# Editing a minibinder against ETS-domain lacking

Our target was ETS-domain lacking, from Nymphalidae.

Target sequence: MPTQARCDRVPPASCDTWGVDLRALQEDDLPLDPRRWSRLEAGRWVSVRGGRPERFPMNGKALCLMTMDMFRAREPEHGLNIYQDFRRRLGKALALQELLEKLSK

Starting binder: SPESESEQIREAHRAIKRLVKRLARRAKNEEARRILRSHLRELEAAENGSPETRKSVIKRVIRRLLELSFEPD

Co-folded model of the target and the binder:
């Protein structure tokens, strides 16, 4: 098993199933769970994703209530990509919570 | 069943270790990277431990990951 200091291999592509990418990390003064985002954090995230944050004046919990069509209505060009990134991040947070719950039973 | 739970713990350990390793490699904040590497060491130390030790470490790491914020310097 490689050590942290001497590991020169990235795990296989299956590690990407958690959906962590460099853009997410570049933005990442953000909580891992998007439901914890403040309005300002959500706005910053929208801006980095190419959207206009004034079109999304809401926190992470409010974003959870929005459909793909509502994202696209607010940002016709970038809304789909913004929606997909939100759902990926939310899915990972939910998967971690589910795993924690299973292990705690 | 205990057998199913033991396999679930082993699979969870592998998955969380992969996630933490990836996060640590890509983190730009030095304090966040240090914390993530500490979590990785805890997970590695539990690799040959009892299933109860692995379960405890996995739960602790997941809680910390869900709470982690990469604060700017």
């Amino acid at each position: 098993m490689p050590t942290q200091a001497r590991c020169d291999r990235v795990p296989p592509a299956s590690c990407d199933t958690w959906g962590v990418d460099l853009r997410a990390l570049q933005e990442d003064d953000l909580p891992l769970d998007p439901r914890r985002w403040s309005r300002l954090e959500a706005g910053r995230w929208v801006s980095v994703r190419g959207g206009r944050p004034e079109r999304f004046p809401m926190n992470g919990k409010a974003l959870c209530l929005m459909t793909m069509d509502m994202f696209r209505a607010r940002e016709p060009e970038h809304g789909l990509n913004i929606y997909q990134d939100f759902r990926r991040r939310l899915g990972k947070a939910l998967a971690l919570q589910e795993l924690l719950e299973k292990l705690s039973k | 069943s205990p057998e199913s739970e033991s396999e679930q713990i082993r699979e969870a350990h592998r998955a969380i270790k992969r996630l933490v390793k990836r996060l640590a490699r890509r983190a730009k904040n030095e304090e966040a990277r240090r914390i993530l590497r500490s979590h990785l060491r805890e997970l590695e130390a539990a690799e040959n431990g009892s299933p109860e030790t692995r379960k405890s470490v996995i739960k602790r790491v997941i809680r910390r990951l869900l709470e982690l914020s990469f604060e700017p310097d």

All structures and outcomes here were predicted by a model rather than measured, and real binding may differ.

## Mutant 1

The starting binder, our first template, received two edits: K to R at position 28, in a loop, and E to P at position 30, in helix 2. K28 had grazed target Q26, while E30 had no lasting partner.

By the model, this mutant was more likely to bind, and it became the template. R28 rested against target Q26 and made a backbone hydrogen bond to D29. P30 stayed off the target but may have stiffened its helix's start, so either edit could have helped.

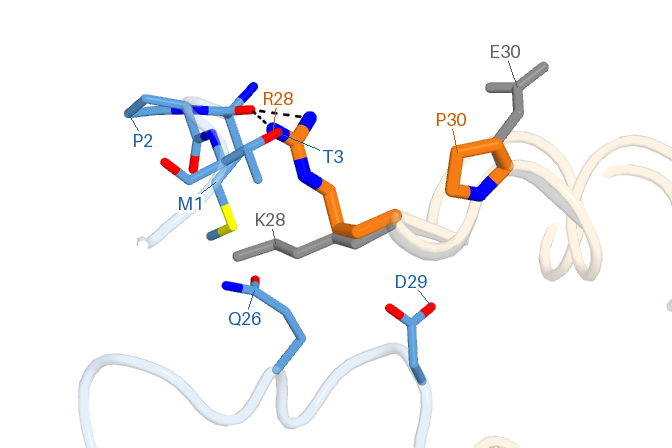
K to R at position 28 and E to P at position 30, with old side chains gray, new ones orange, and target residues, including Q26 and D29, blue. Throughout, dashed lines are the polar contacts of just the one model drawn; the text follows the consensus of the predictions, so the two can differ.

## Mutant 2

Next came I to F at position 58 and D to A at position 73. In helix 3, I58 had leaned on target L103; the terminal D73 had no regular contact.

The model rated binding far less likely and could not place the binder reliably. Perhaps the aromatic ring was too bulky beside target L103.

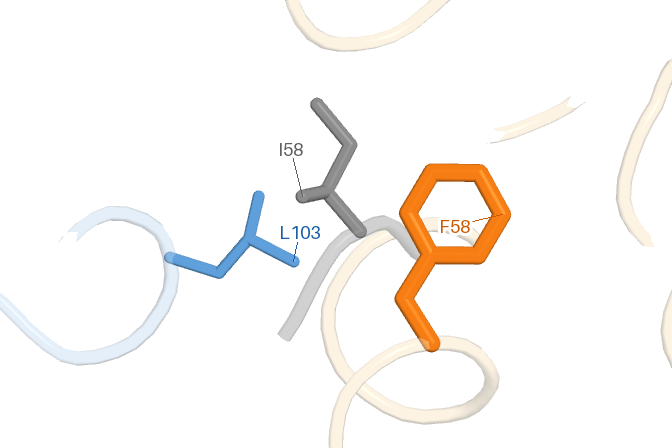
I to F at position 58, beside target L103.

## Mutant 3

Here we had L to A at position 19, I to E at position 62 and E to M at position 67. L19, in helix 1, had touched target L96; I62, in helix 3, had met target L96, L99 and L100. Loop residue E67 had a backbone hydrogen bond to target R36.

Predicted binding became much less likely, with no dependable pose. Shrinking one hydrophobic side chain and putting a charge among leucines plausibly spoiled the packing.

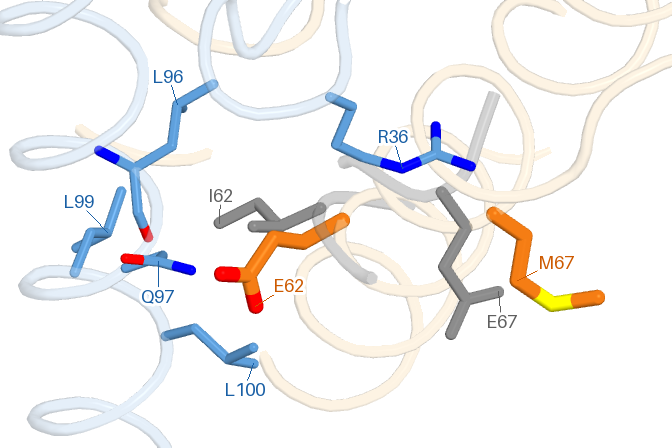
I to E at position 62 and E to M at position 67, with target R36, L96, L99 and L100.

## Mutant 4

This mutant paired R to Q at position 28 with L to R at position 65. R28 had engaged target Q26 and D29, and L65, in helix 3, had brushed target L32.

It was far less likely to bind, by the model. The binder shifted, and Q28 kept the backbone bond but lost target Q26. Binder R65, L66 and S69 now engaged target L32, D33 and E41, respectively. Those gains may not have repaid the cost of a charge against leucine.

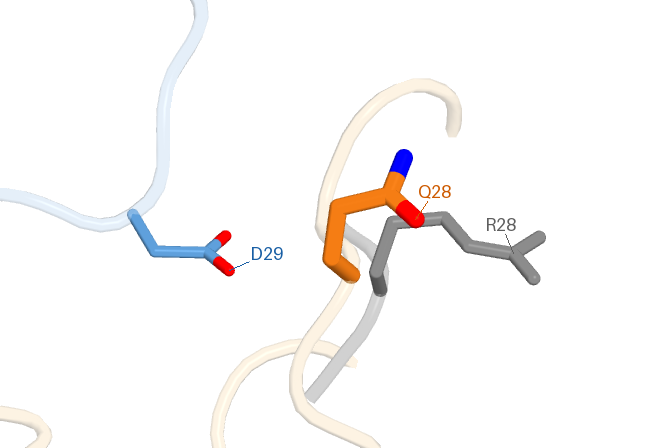
R to Q at position 28, with target D29.

## Mutant 5

The edits were L to V at position 23, R to E at position 28 and L to I at position 65. L23, in helix 1, had lacked a steady partner; R28 had held target Q26 and D29, and L65 had skimmed target L32.

The modelled chance of binding fell sharply. In an altered pose, V23, E28 and I65 only grazed target L25, E27 and L32, respectively. The target's acidic stretch, E27 to D29, may have repelled the new glutamate.

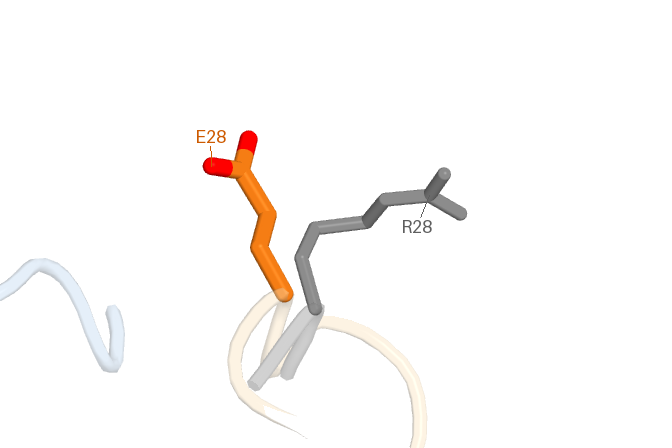
R to E at position 28, with no target residue near enough to draw.

## Mutant 6

Then came R to Y at position 26 and S to M at position 69. R26, in helix 1, had formed a salt bridge with target D28; loop residue S69 had lightly touched target P31, R36 and E41.

Binding was much less likely, according to the model, and no trustworthy pose emerged. Tyrosine could not supply the bridge's positive charge, which may have contributed.

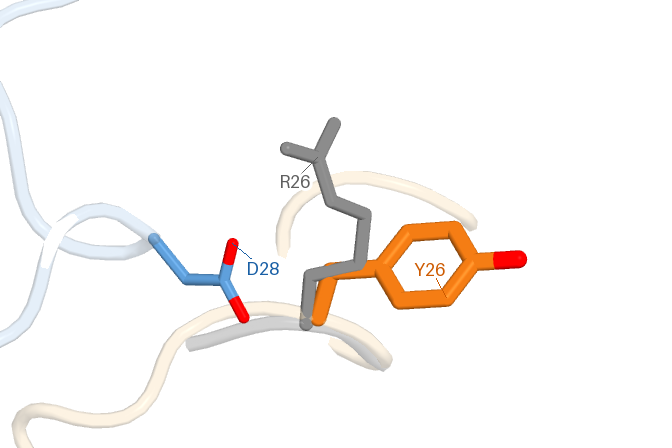
R to Y at position 26, with target D28.

## Mutant 7

This one combined A to L at position 27, L to M at position 66 and P to L at position 72. In helix 3, L66 had sat against target A93, L96 and Q97. In the loops, A27 had grazed target D29, and P72 had no stable contact.

The model judged it far less likely to bind. M66 traded target Q97 for D33, L27 reached target D28, and L72 met target D29 and L30. Further contacts appeared elsewhere, so the contacts did not readily explain the decline.

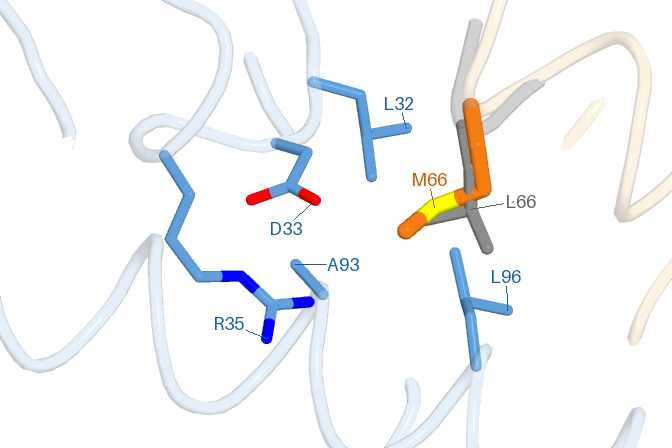
L to M at position 66, with target D33, A93 and L96.

## Mutant 8

Both edits lay in helix 3: I to P at position 62 and L to V at position 66. Together, the old residues had covered target A93, L96, Q97, L99 and L100.

This mutant came out much less likely to bind in the prediction, with its placement uncertain. Proline, lacking a backbone amide hydrogen, probably disturbed the helix, and valine offered less reach.

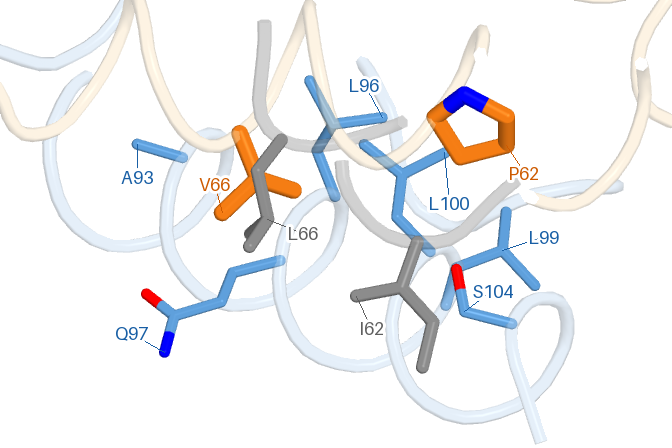
I to P at position 62 and L to V at position 66, with target A93, L96, Q97, L99 and L100.

## Mutant 9

Now we had R to E at position 28, K to A at position 55 and L to N at position 66. R28 had contacted target Q26 and D29, and L66 target A93, L96 and Q97. K55, in helix 3, had lain against target L103 and hydrogen-bonded to its backbone.

By the model, binding was far less likely, and no clear pose formed. Polar asparagine probably suited the hydrophobic patch poorly, though the other edits could also have hurt.

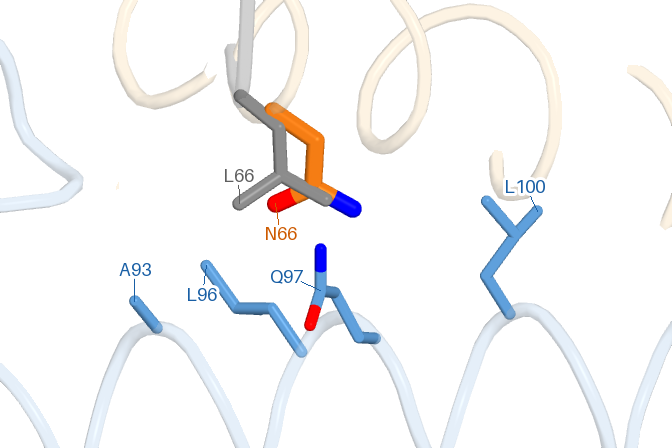
L to N at position 66, with target A93, L96, Q97 and L100.

## Mutant 10

This mutant carried R to Q at position 28, L to K at position 65 and L to M at position 68. R28 had met target Q26 and D29, L65 had brushed target L32, and loop residue L68 had a backbone hydrogen bond to target R36.

Its predicted likelihood of binding dropped steeply. Without a reliable pose, we could only note the resemblance to mutant 4: glutamine at 28 and a positive charge at 65.

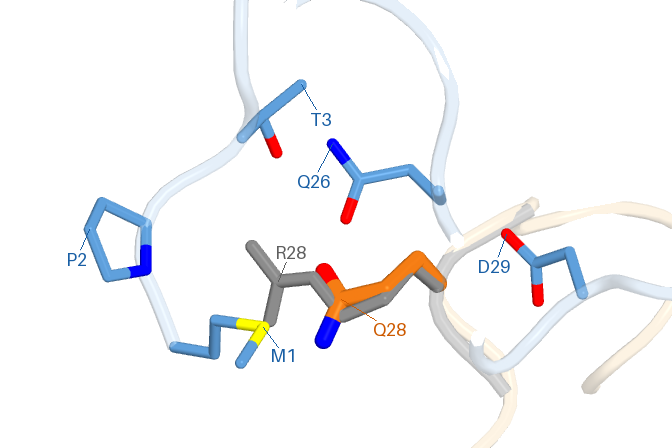
R to Q at position 28, with target residues including Q26 and D29.

## Mutant 11

The pair here was R to E at position 63 and P to L at position 72. R63, in helix 3, had rested on target L100, while P72 had no consistent partner.

The model made binding much less likely. E63 still met target L100 and L72 grazed target R89, but the binder moved, and its N29 lost a backbone hydrogen bond to target D29. That distant loss may have mattered.

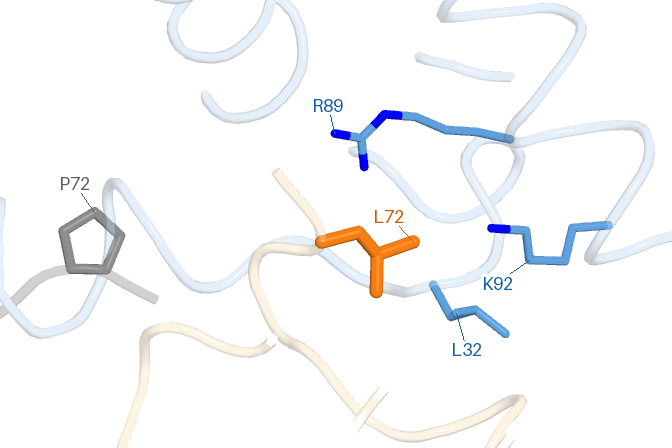
P to L at position 72, with target L32, R89 and K92.

## Mutant 12

Next were R to P at position 28, L to Q at position 65 and F to M at position 70. R28 had engaged target Q26 and D29. L65 had skimmed target L32, and loop residue F70 target D29 and E41.

This combination was far less likely to bind, by the model. In a shifted pose, P28 met target E27 and D28, while Q65 and M70 made only glancing contacts. Binder E67 settled against target R36, but positions 28 and 29 lost their backbone bonds to target D29, possibly loosening the loop's hold.

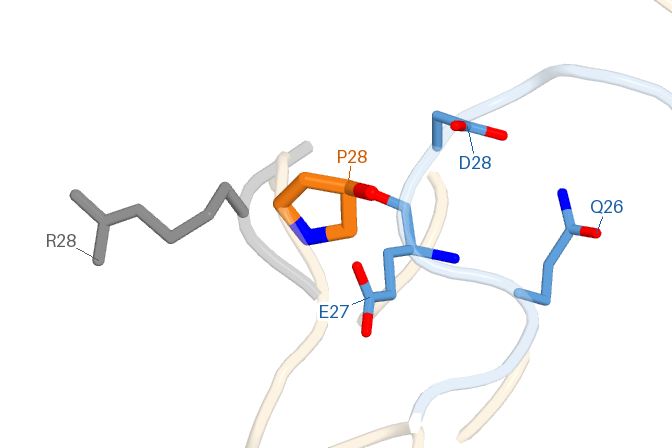
R to P at position 28, with target Q26, E27 and D28.

## Mutant 13

Helix 3 received I to N at position 62 and L to V at position 66. I62 had touched target L96, L99 and L100, and L66 target A93, L96 and Q97.

The prediction left binding much less likely and the pose unresolved. As in mutants 3 and 8, losing isoleucine's hydrophobic packing was a plausible cause, though other edits accompanied it each time.

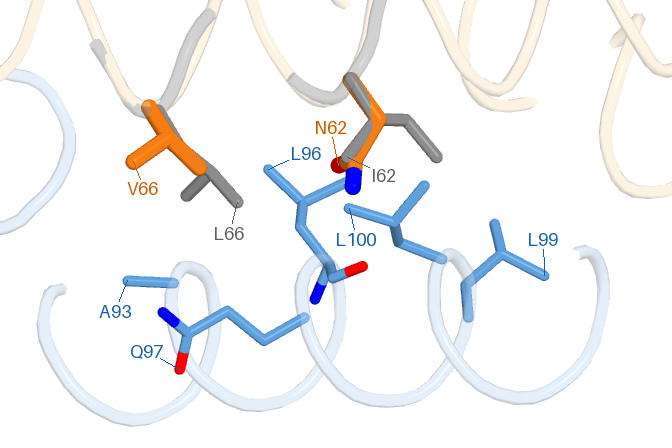
I to N at position 62 and L to V at position 66, with target A93, L96, Q97, L99 and L100.

## Mutant 14

Here the edits were L to R at position 23, N to H at position 29 and F to P at position 70. L23 had no steady contact, loop residue N29 had a backbone bond to target D29, and F70 had grazed target D29 and E41.

The model found this mutant more likely to bind, and all three edits entered the template. In a shifted pose, R23 hydrogen-bonded to the backbone of target D28 and L30 and lay against L32. H29 leaned on target D29, P70 had no lasting contact, and binder E67 gained packing and a salt bridge with target R36. Arginine's reach and hydrogen-bond donors probably suited this acidic stretch, but its contribution was not isolated.

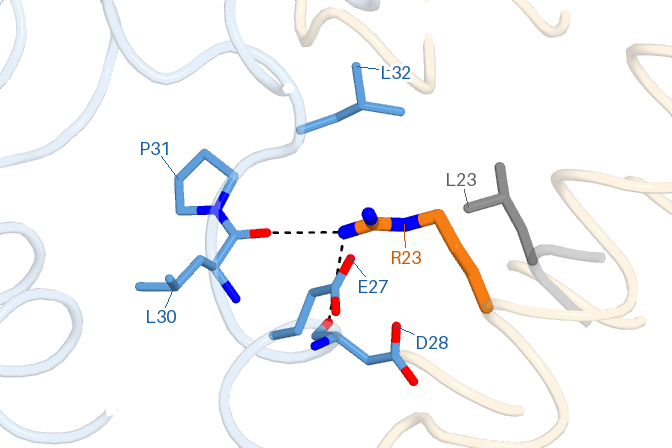
L to R at position 23, with target D28, L30 and L32.

## Mutant 15

That template received R to Q at position 26, K to L at position 59 and L to I at position 65. R26 had leaned on target D28, and K59, in helix 3, on target L100, L103 and S104. L65 had brushed target L32.

Binding became far less likely in the model. L59 kept the same partners, I65 skimmed target L32 and L96, and Q26 only grazed target D28. Despite gains elsewhere, binder I58 lost target L103. That loss, or removing positive charge near target D28, may have been responsible.

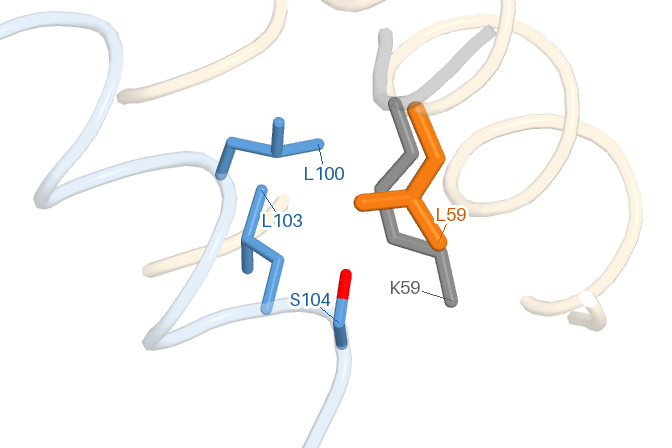
K to L at position 59, with target L100, L103 and S104.

## Mutant 16

This mutant joined L to W at position 19, A to N at position 27 and K to I at position 55. L19 had met target L96, K55 had met target L103, and A27 had brushed target L25, D28 and D29.

It was much less likely to bind, by the model. W19 left target L96 for L22, L25, Q26 and L32, while N27 remained marginal and I55 kept its partner. The binder shifted and its R23 lost target L32, suggesting that the large ring crowded the interface.

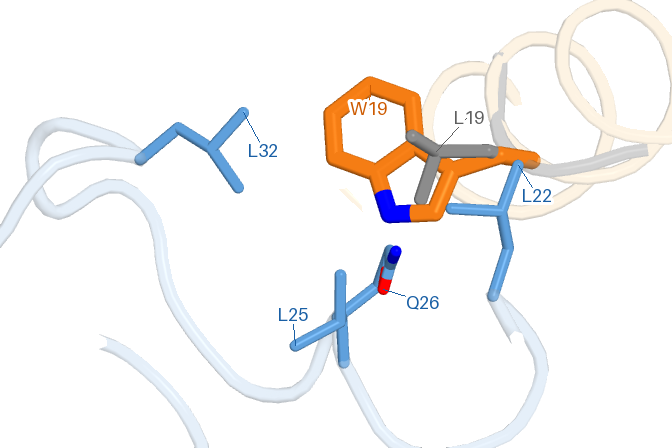
L to W at position 19, with target L22, L25, Q26 and L32.

## What the target wanted

The best design was mutant 14, which also carried the edits of mutant 1.

Final binder: SPESESEQIREAHRAIKRLVKRRARRARHPEARRILRSHLRELEAAENGSPETRKSVIKRVIRRLLELSPEPD

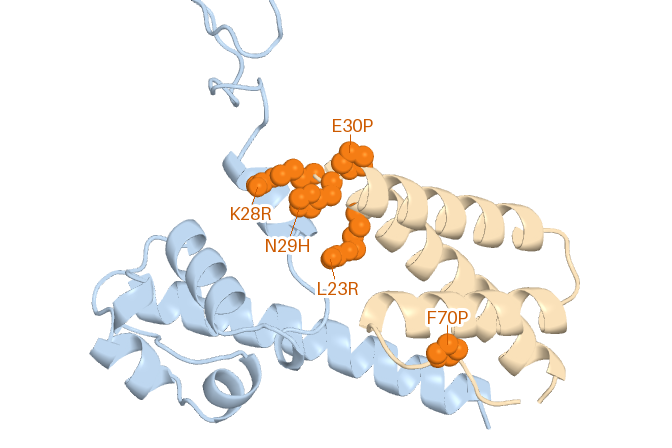
The final complex, with the target pale blue, the binder pale orange, and side chains that differ from the start as orange spheres.

Because edits always came in groups, our lessons for single positions remained inferences. The predictions favored aliphatic binder residues A12, I16, L19, I58, I62 and L66 against the target's leucine-rich helix, from A93 to S104, flanked by the binder's long, basic K55, K59 and R63.

Along the target's partly acidic stretch from L25 to L32, they favored binder arginines at 23, 26 and 28, with histidine at 29. The binder's acidic E67 complemented target R36.

The predictions disfavored mutants with polar residues or proline at 62, aromatic bulk at 19 or 58, replacements for leucine at 65 or 66, or lost positive charge at 26 or 28. They favored preserving the fit to both target surfaces over simply adding contacts.